# Shaping a nanobody for the helical face of a recombinase

The surface this binder covers lies on a recombinase from Planctomycetia, whose sequence here may be a single domain. It is mostly helical, with a little strand and loop, and mixes hydrophobic side chains with polar and charged ones.

Target sequence: MSLKVVLTHLAEYDLMNAGDWYQERAGGGFKFASRVREALEQVGAMPEIHPVVHADVRRGRIRGYPYLFYYRVRTDRVEVIAILHGRRSDDAWEARL

Starting nanobody (VHH): QVQLQESGGGLVQAGGSLRLSCAASGRSIRNFLMGWFRQAPGKEREFVAAITPGRGVTNYADSVKGRFTISRDNAKNTVYLQMNSLKPEDTAVYYCAAEELLRFDGPGDYWGQGTQVTVSS

Computed backbone of the complex, before any changes:
């Protein structure tokens, strides 16, 4: 049974900024968006597929891109709290908790 | 749940211009990545142009840079492709495409039926 995947407002901002960046420099906005969708659909179907990295937060990777996403499993949904370049420190998403 | 309908295609002489429109219905395209692809006979579908939601960052295939301009009008739920300085190699069926970025409870991508553009010598 698949859980609905929702993004927090800050995760939405992360996604739009990363999408803009890839569109501008790499010309690959559609491809990036497709890989994000692939990753988020996977965690909706299998919420516990990725290990916990801090408290109740789990971390996955966007296939083919140096981006990580961070999420929590709630009773009725998967909540994505951040989508950040892998070079960002953990402080960037931990401050959102 | 989003339907895309292209229009504005036709026959034009080399050096001419056309403006393609893609009218969306069912849902607002405000948060969609919108784009144009094209397919010539016997070839694979290729990317032409895209525009992001929000800030409207555009990108173009190298073969159309400087000649084609993508734009969106969220109030009219419509995306445009202005094609200038058309060449015979631009002859193709042009498809509007939409990718839903902020919702993951649907099919993800949507495609129009296509509109024929034919550029004569």
């Amino acid at each position: 049974m698949s859980l609905k995947v929702v993004l927090t407002h800050l995760a939405e901002y992360d996604l739009m900024n990363a999408g803009d960046w890839y569109q501008e420099r790499a010309g690959g906005g559609f491809k990036f968006a497709s890989r994000v969708r692939e990753a988020l659909e996977q965690v909706g179907a299998m919420p516990e597929i990725h290990p916990v990295v801090h408290a109740d937060v789990r971390r996955g990777r966007i296939r083919g891109y140096p981006y990580l996403f961070y999420y929590r499993v709630r009773t009725d949904r998967v909540e994505v709290i951040a989508i950040l370049h892998g070079r960002r420190s953990d402080d960037a998403w931990e401050a959102r908790l | 749940q989003v339907q895309l309908q292209e229009s504005g295609g036709g026959l034009v002489q080399a050096g001419g211009s056309l403006r393609l429109s893609c009218a969306a219905s069912g849902r607002s395209i405000r948060n969609f990545l919108m784009g144009w692809f094209r397919q010539a006979p016997g070839k694979e579908r290729e990317f032409v142009a895209a525009i992001t939601p929000g800030r409207g960052v555009t990108n173009y295939a190298d073969s159309v840079k400087g000649r084609f301009t993508i734009s969106r009008d969220n109030a009219k739920n419509t995306v445009y492709l202005q094609m200038n300085s058309l060449k015979p190699e631009d002859t193709a069926v042009y498809y509007c495409a939409a990718e839903e970025l902020l919702r993951f409870d649907g099919p993800g991508d949507y495609w129009g039926q296509g509109t024929q553009v034919t550029v004569s010598s």

All structures and binding outcomes here are computed, not measured. Residues are numbered sequentially along each chain, without an antibody numbering scheme. Each step applies mutations to the template, the best binder so far, in its recognition loops CDR1, CDR2 or CDR3. The first template is the starting nanobody, which cannot be placed reliably on the target.

## Step 1

Would you expect p.Asn59Thr, at a CDR2 asparagine with no established contacts, to loosen this binder's hold on the target?

Prediction: Yes, the modelled hold loosens, and the template keeps Asn59. Threonine replaces an amide with a shorter, branched side chain, but without a reliable pose the cause stays open.

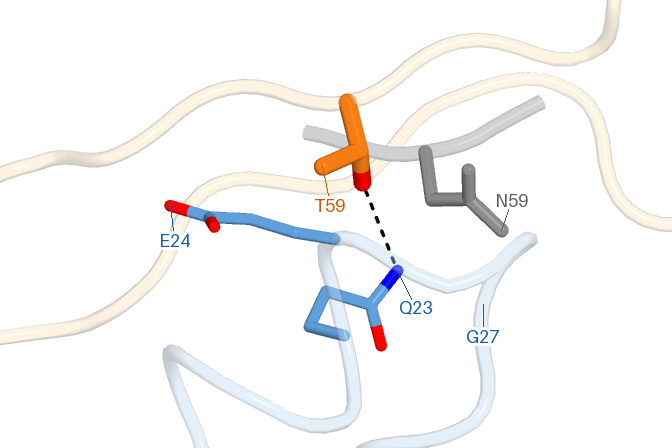
The p.Asn59Thr site, with the old side chain in gray, the new one in orange and target Gln23, Glu24 and Gly27 in blue. Dashes in these pictures mark polar contacts in a single prediction; the text goes by what most predictions agree on, which may be fewer bonds.

## Step 2

What would you expect if p.Glu100Ile replaced a CDR3 glutamate whose partners are unknown?

Prediction: Expect weaker binding, likely. Trading a charge for a hydrocarbon leaves the binder's position unresolved, and the mutation is dropped.

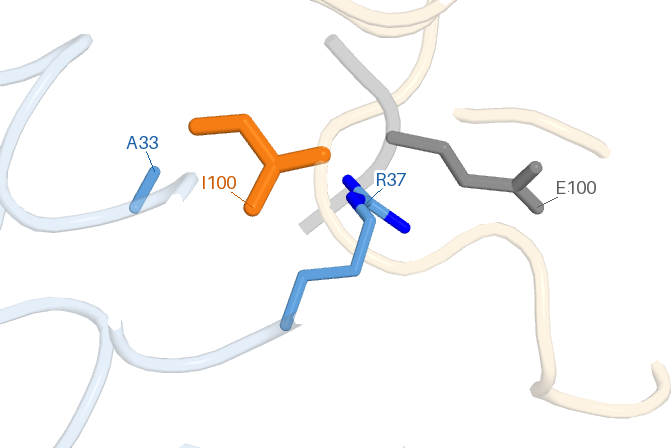
The p.Glu100Ile site with target Ala33 and Arg37.

## Step 3

CDR3's Leu101 has no assignable contacts. Would the p.Leu101Arg variant bind less well than the template?

Prediction: Yes, it is expected to bind less well, so leucine stays. No dependable pose emerges, though a long, charged side chain may be a poor substitute for a compact hydrophobic one.

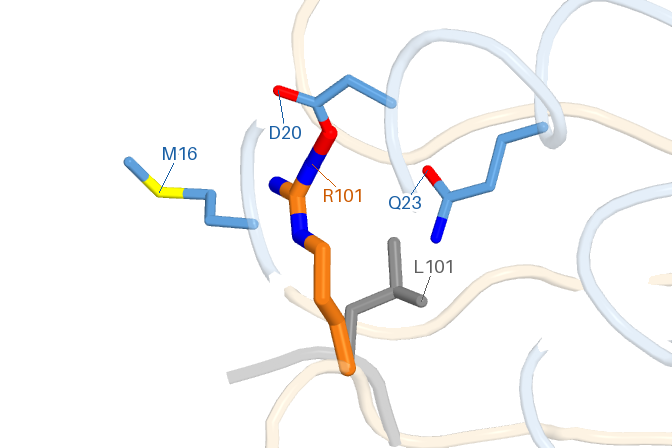
The p.Leu101Arg site with target Met16, Asp20 and Gln23, the old binder overlaid on the new pose.

## Step 4

How does p.Gly35His, at a CDR1 glycine with no known target neighbours, compare with the template in affinity?

Prediction: Its computed affinity falls short, and glycine remains. Histidine adds a ring where there was no side chain, but no trustworthy contacts explain the loss.

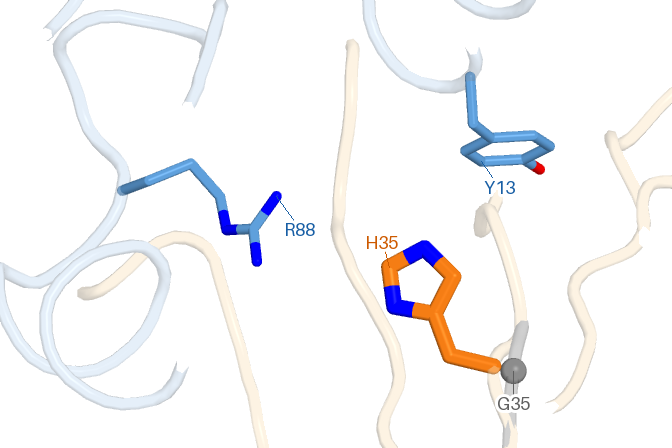
The p.Gly35His site with target Tyr13 and Arg88, the old binder overlaid on the new pose.

## Step 5

Does the binder lose or gain affinity with p.Leu33Glu in CDR1 plus p.Phe104Leu and p.Gly106His in CDR3, all at residues with undetermined contacts?

Prediction: It loses predicted affinity, and none is kept. The binder remains unplaced, and the blame cannot be divided among the mutations.

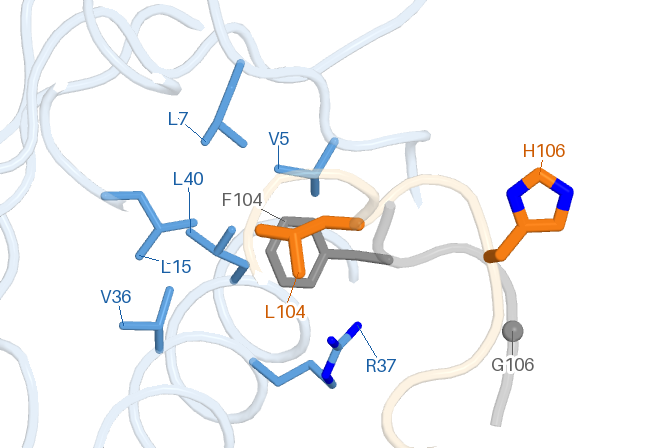
The p.Phe104Leu and p.Gly106His sites with target Val5, Leu7, Leu15, Val36, Arg37 and Leu40.

## Step 6

Would you expect p.Gly54Asn in CDR2, with p.Ala98Val and p.Gly108Phe in CDR3, to loosen the hold? None of these small residues has a defined partner.

Prediction: Yes, the computed hold loosens, and the template stands. Every mutation adds bulk, but the uncertain structure cannot show whether crowding is responsible.

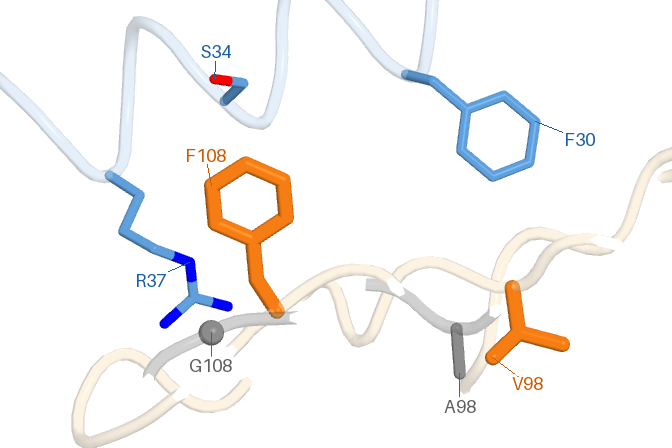
The p.Gly108Phe and p.Ala98Val sites with target Phe30, Ser34 and Arg37.

## Step 7

What would you expect if p.Arg103Tyr were applied to CDR3, where the arginine's contacts are unresolved?

Prediction: Expect weaker binding, probably, so arginine is retained. Exchanging its positive charge for an aromatic ring yields no credible pose to interpret.

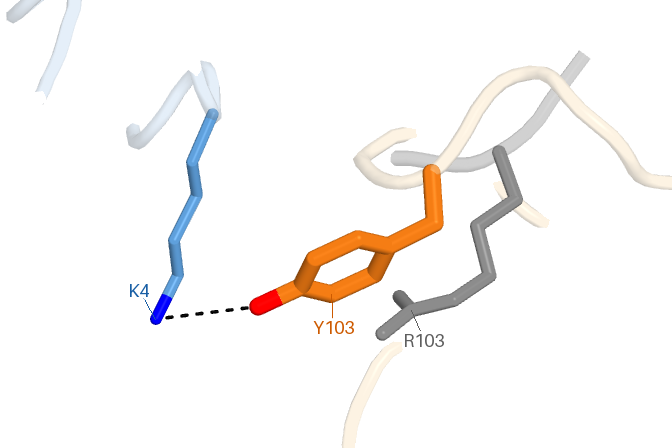
The p.Arg103Tyr site with target Lys4, the old binder overlaid on the new pose.

## Step 8

What CDR1's Leu33 touches is unknown in this template. Would the p.Leu33Ser variant bind less well?

Prediction: Yes, less well in the model, and serine is discarded. The placement stays uncertain, although the small polar residue may give up useful hydrophobic surface.

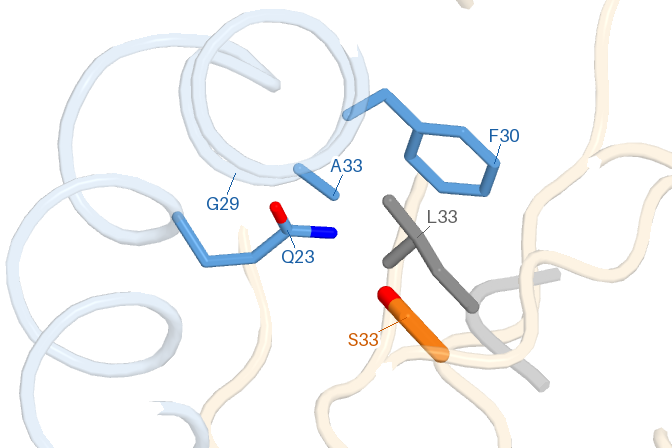
The p.Leu33Ser site with target Gln23, Gly29, Phe30 and Ala33.

## Step 9

How does p.Leu33Tyr, at the same unplaced leucine, compare with the template in affinity?

Prediction: It falls short in predicted affinity, and Leu33 stays. Again there is no firm pose. Since both a smaller and a larger residue lose, leucine's size and aliphatic character may suit this position.

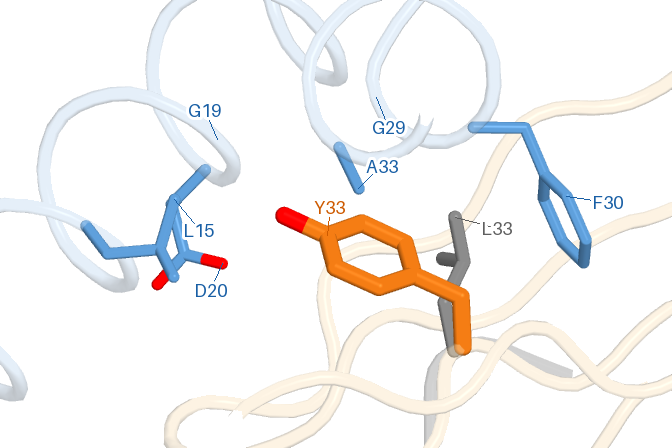
The p.Leu33Tyr site with target Leu15, Gly19, Asp20, Gly29, Phe30 and Ala33.

## Step 10

Does p.Asp109Glu, which lengthens a CDR3 acid with no established partner, lose or gain affinity?

Prediction: It gains modelled affinity and becomes the template. The binder now takes a definable position, yet its Glu109 makes no consistent contact with the target. The contacts do not explain the gain, which may come indirectly from the loop's shape.

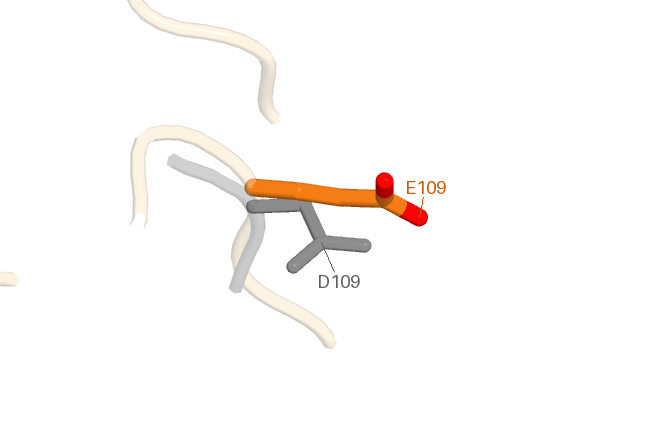
The p.Asp109Glu site, with no target residue near enough to draw.

## Step 11

The binder's Leu101 rests against target Ala33. Would you expect p.Leu101Ile to loosen the hold?

Prediction: No, the predicted hold tightens, and the mutation is carried forward. Ile101 lies against target Met16, while binder Val57 in CDR2 gains a backbone hydrogen bond to target Gln23. Isoleucine is the same size as leucine but branches nearer the backbone, which may seat the loops better along the helix.

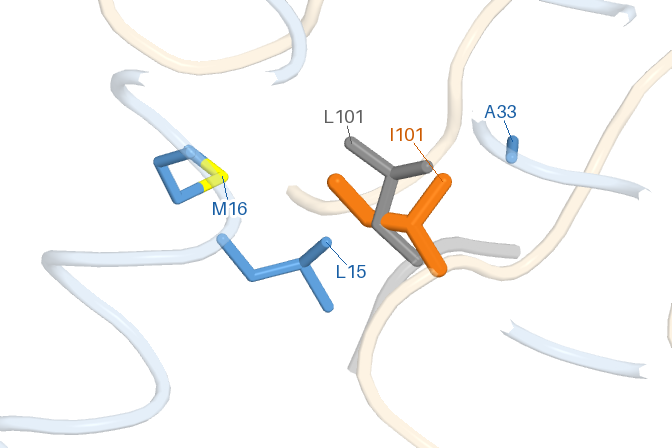
The p.Leu101Ile site with target Leu15, Met16 and Ala33.

## Step 12

CDR3's Phe104 nestles among target Leu7, Arg37 and Leu40. What would you expect from p.Phe104Trp?

Prediction: Expect much weaker binding, so phenylalanine stays. The binder can no longer be placed with confidence. Tryptophan's larger double ring, with its polar NH, probably fits this largely nonpolar patch poorly.

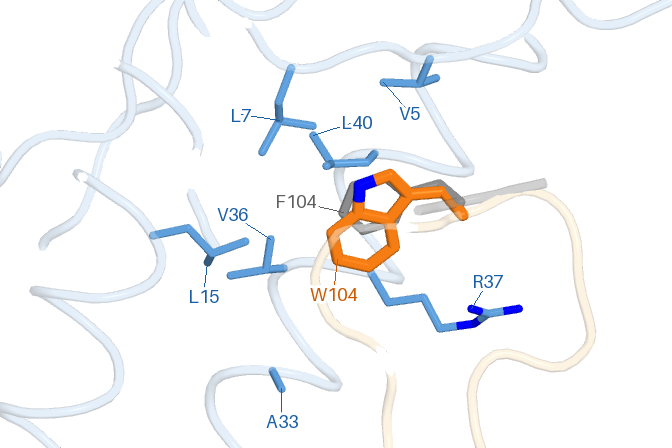
The p.Phe104Trp site with target Val5, Leu7, Leu15, Ala33, Val36, Arg37 and Leu40.

## Step 13

In CDR3, Glu99 lies against target Phe30 and forms a salt bridge with target Arg37. Binder Glu100 makes a backbone hydrogen bond to that arginine, and binder Leu102 touches target Glu12. Would a variant combining p.Glu99Leu, p.Glu100Asp and p.Leu102Phe bind less well?

Prediction: No, it is expected to bind better, and all three enter the template. Leu99 gives up the salt bridge but meets target Phe30 and Ala33. Asp100 preserves the backbone bond, and Phe102 spreads across target Glu12, Leu15 and Met16. Broader hydrophobic contact plausibly outweighs the lost charge pair, though no single mutation can be credited.

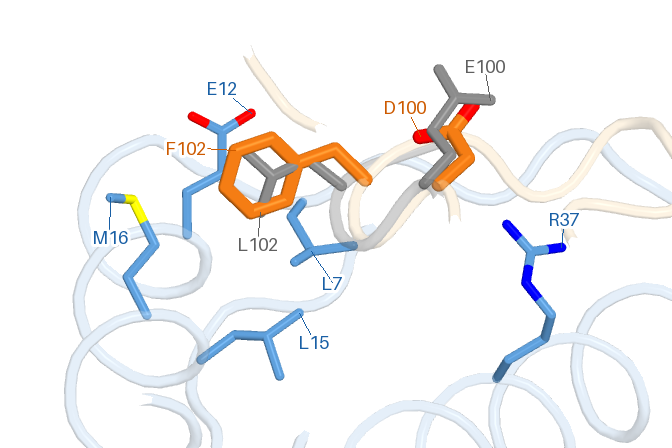
The p.Leu102Phe and p.Glu100Asp sites with target Leu7, Glu12, Leu15, Met16 and Arg37.

## Step 14

Binder Ile101 now only grazes target Leu15, Met16 and Ala33. How does p.Ile101Phe compare with the template in affinity?

Prediction: Its computed affinity falls short, and isoleucine remains. Phe101 presses on target Leu15 and Ala33, so closer contact alone is not enough. With arginine also unfavorable earlier, this position seems to prefer a compact aliphatic residue, perhaps leaving its neighbours room to settle.

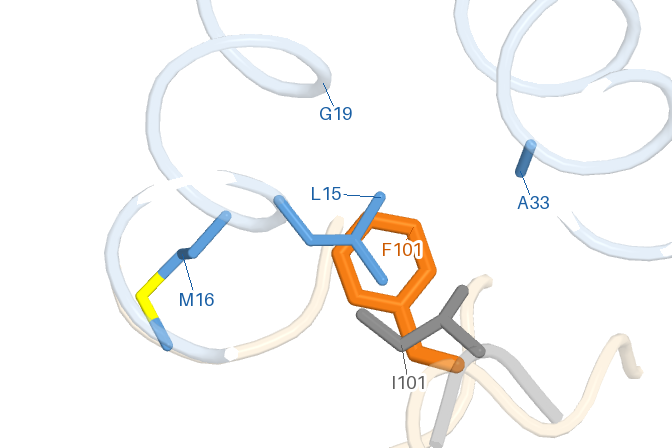
The p.Ile101Phe site with target Leu15, Met16, Gly19 and Ala33.

## Step 15

Binder Leu99 sits against target Phe30 and Ala33. Does p.Leu99Gly lose or gain affinity?

Prediction: It loses a great deal of predicted affinity and is rejected. The pose becomes unreliable. Both glutamate and leucine reach target Phe30 from here, whereas glycine probably leaves that ring uncovered and makes CDR3 more flexible.

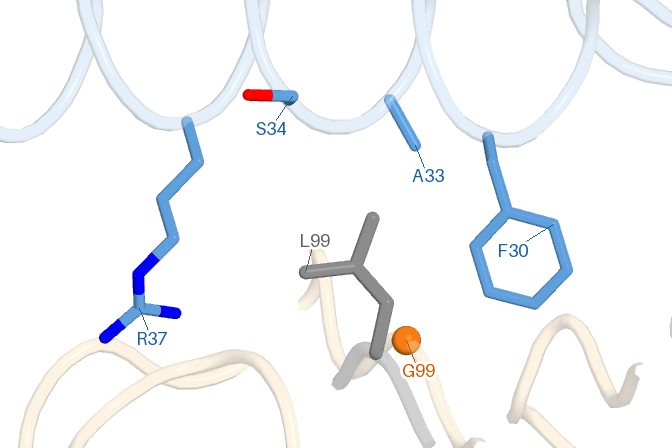
The p.Leu99Gly site with target Phe30, Ala33, Ser34 and Arg37.

## Step 16

Binder Glu109 has no lasting contact with the target. Would you expect p.Glu109Ser to loosen the hold?

Prediction: No, the modelled hold is about the same, and the template keeps glutamate. Ser109 finds no regular partner either. This suggests that the gain in step 10 owes more to removing aspartate than to glutamate's charge or reach.

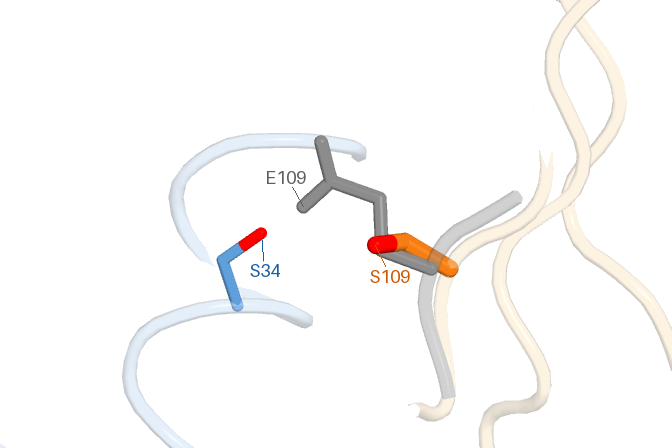
The p.Glu109Ser site with target Ser34.

## Step 17

CDR3's Pro107 just brushes target Arg37. What would you expect if p.Pro107Glu were applied?

Prediction: Expect stronger binding, probably, and this variant becomes the template. Glu107 makes a backbone hydrogen bond to target Arg37, while binder Asp100 loses its own. Binder Gly106 gains a backbone bond to target Glu41, and binder Phe102 reaches target Leu7. Removing proline's ring may let the backbone turn toward these charged target residues, as the new glutamate shows no salt bridge.

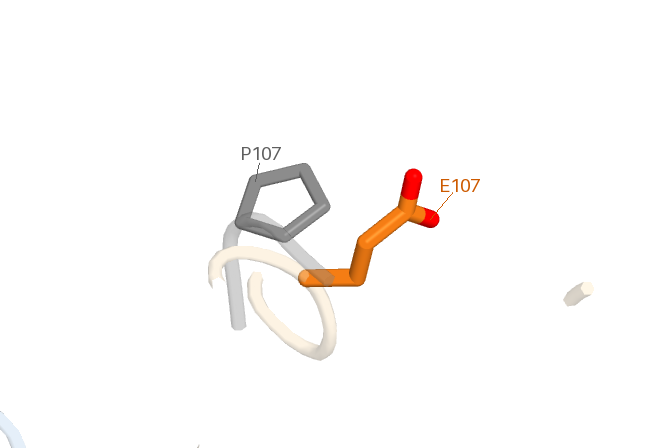
The p.Pro107Glu site, with no target residue near enough to draw.

## Step 18

Binder Gly106 hydrogen-bonds through its backbone to target Glu41. Would the p.Gly106Asp variant bind less well than the template?

Prediction: Yes, far less well in the model, so glycine stays. Asp106 loses that bond and only skims target Arg37 and Glu41. The backbone bond to the arginine shifts from binder Glu107 to Asp105. Repulsion from target Glu41 may contribute, and the turn may need backbone angles that glycine adopts most easily.

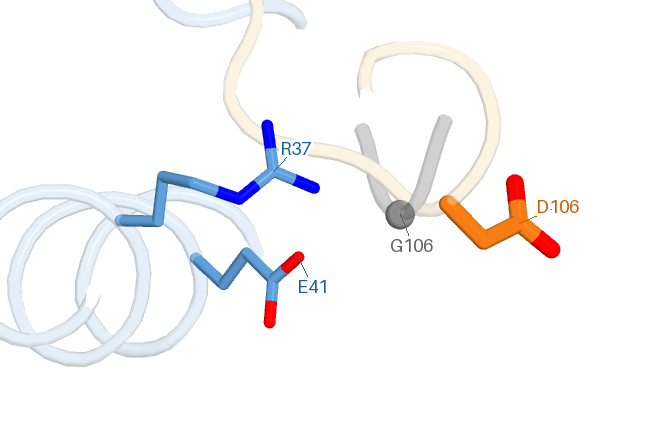
The p.Gly106Asp site with target Arg37 and Glu41.

## Step 19

Binder Gly35 lightly touches target Phe30, and binder Ile101 grazes target Leu15 and Met16. Binder Phe104 sits among target Val5, Leu7, Val36, Arg37 and Leu40. How does a variant with p.Gly35Phe, p.Ile101Phe and p.Phe104Ile compare with the template?

Prediction: It falls far short in computed affinity and is set aside. The binder adopts a different pose, with its Phe35 against target Phe30. Phe101 meets target Leu15, Val36, Arg37 and Leu40, taking over part of Phe104's former patch, while Ile104 lies against target Arg37 and Glu41. The relocated ring apparently cannot replace the original arrangement, though the individual effects are not separable.

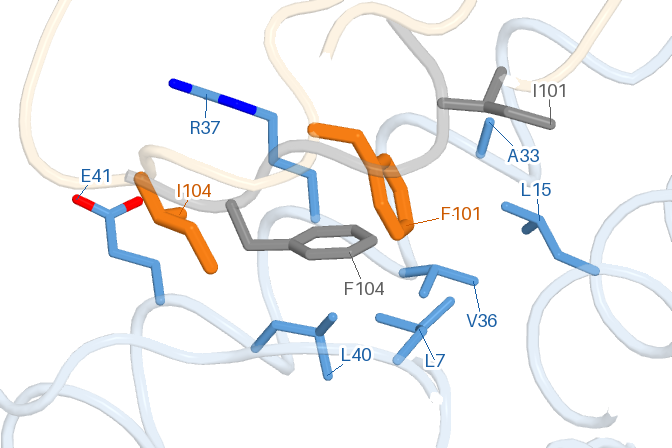
The p.Phe104Ile and p.Ile101Phe sites with target Leu7, Leu15, Ala33, Val36, Arg37, Leu40 and Glu41.

## Which design comes out best?

The best is the template from step 17: QVQLQESGGGLVQAGGSLRLSCAASGRSIRNFLMGWFRQAPGKEREFVAAITPGRGVTNYADSVKGRFTISRDNAKNTVYLQMNSLKPEDTAVYYCAALDIFRFDGEGEYWGQGTQVTVSS

It carries p.Glu99Leu, p.Glu100Asp, p.Leu101Ile, p.Leu102Phe, p.Pro107Glu and p.Asp109Glu, all in CDR3. It is predicted to bind far better than the starting nanobody, and its interface is modelled with confidence.

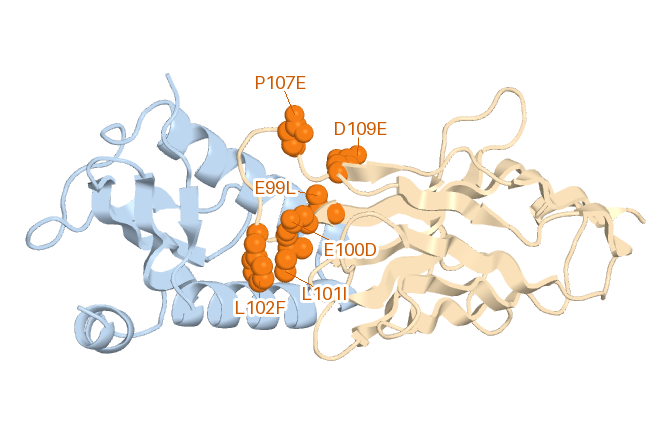
The whole final complex, with the target in pale blue, the binder in pale orange and side chains that differ from the start as orange spheres.

## What does this target want from a binder?

The predictions favor hydrophobic side chains of well-matched size in CDR3. Binder Phe104 covers the patch formed by target Val5, Leu7, Val36, Arg37 and Leu40. Binder Phe102, never tested alone, spans target Leu7, Glu12, Leu15 and Met16. Binder Leu99 joins Leu33 of CDR1 and Phe37 of the framework around target Phe30, while position 101 does best with a compact isoleucine.

The favored polar contacts rely heavily on backbone. Binder Gly106 and Glu107 use theirs to bond to target Glu41 and Arg37 respectively, which argues for glycine at 106 and against proline at 107. In CDR2, Ala50 and Val57 make backbone bonds to target Gln23, Asn59 bonds to that glutamine's backbone, and Thr52 bonds to target Asp20.

Among single mutations in the binder, the predictions weigh most heavily against tryptophan at 104, glycine at 99 and aspartate at 106. They also discourage arginine or phenylalanine at 101 and, on evidence from designs without a reliable pose, serine or tyrosine at 33, histidine at 35, threonine at 59, isoleucine at 100 and tyrosine at 103.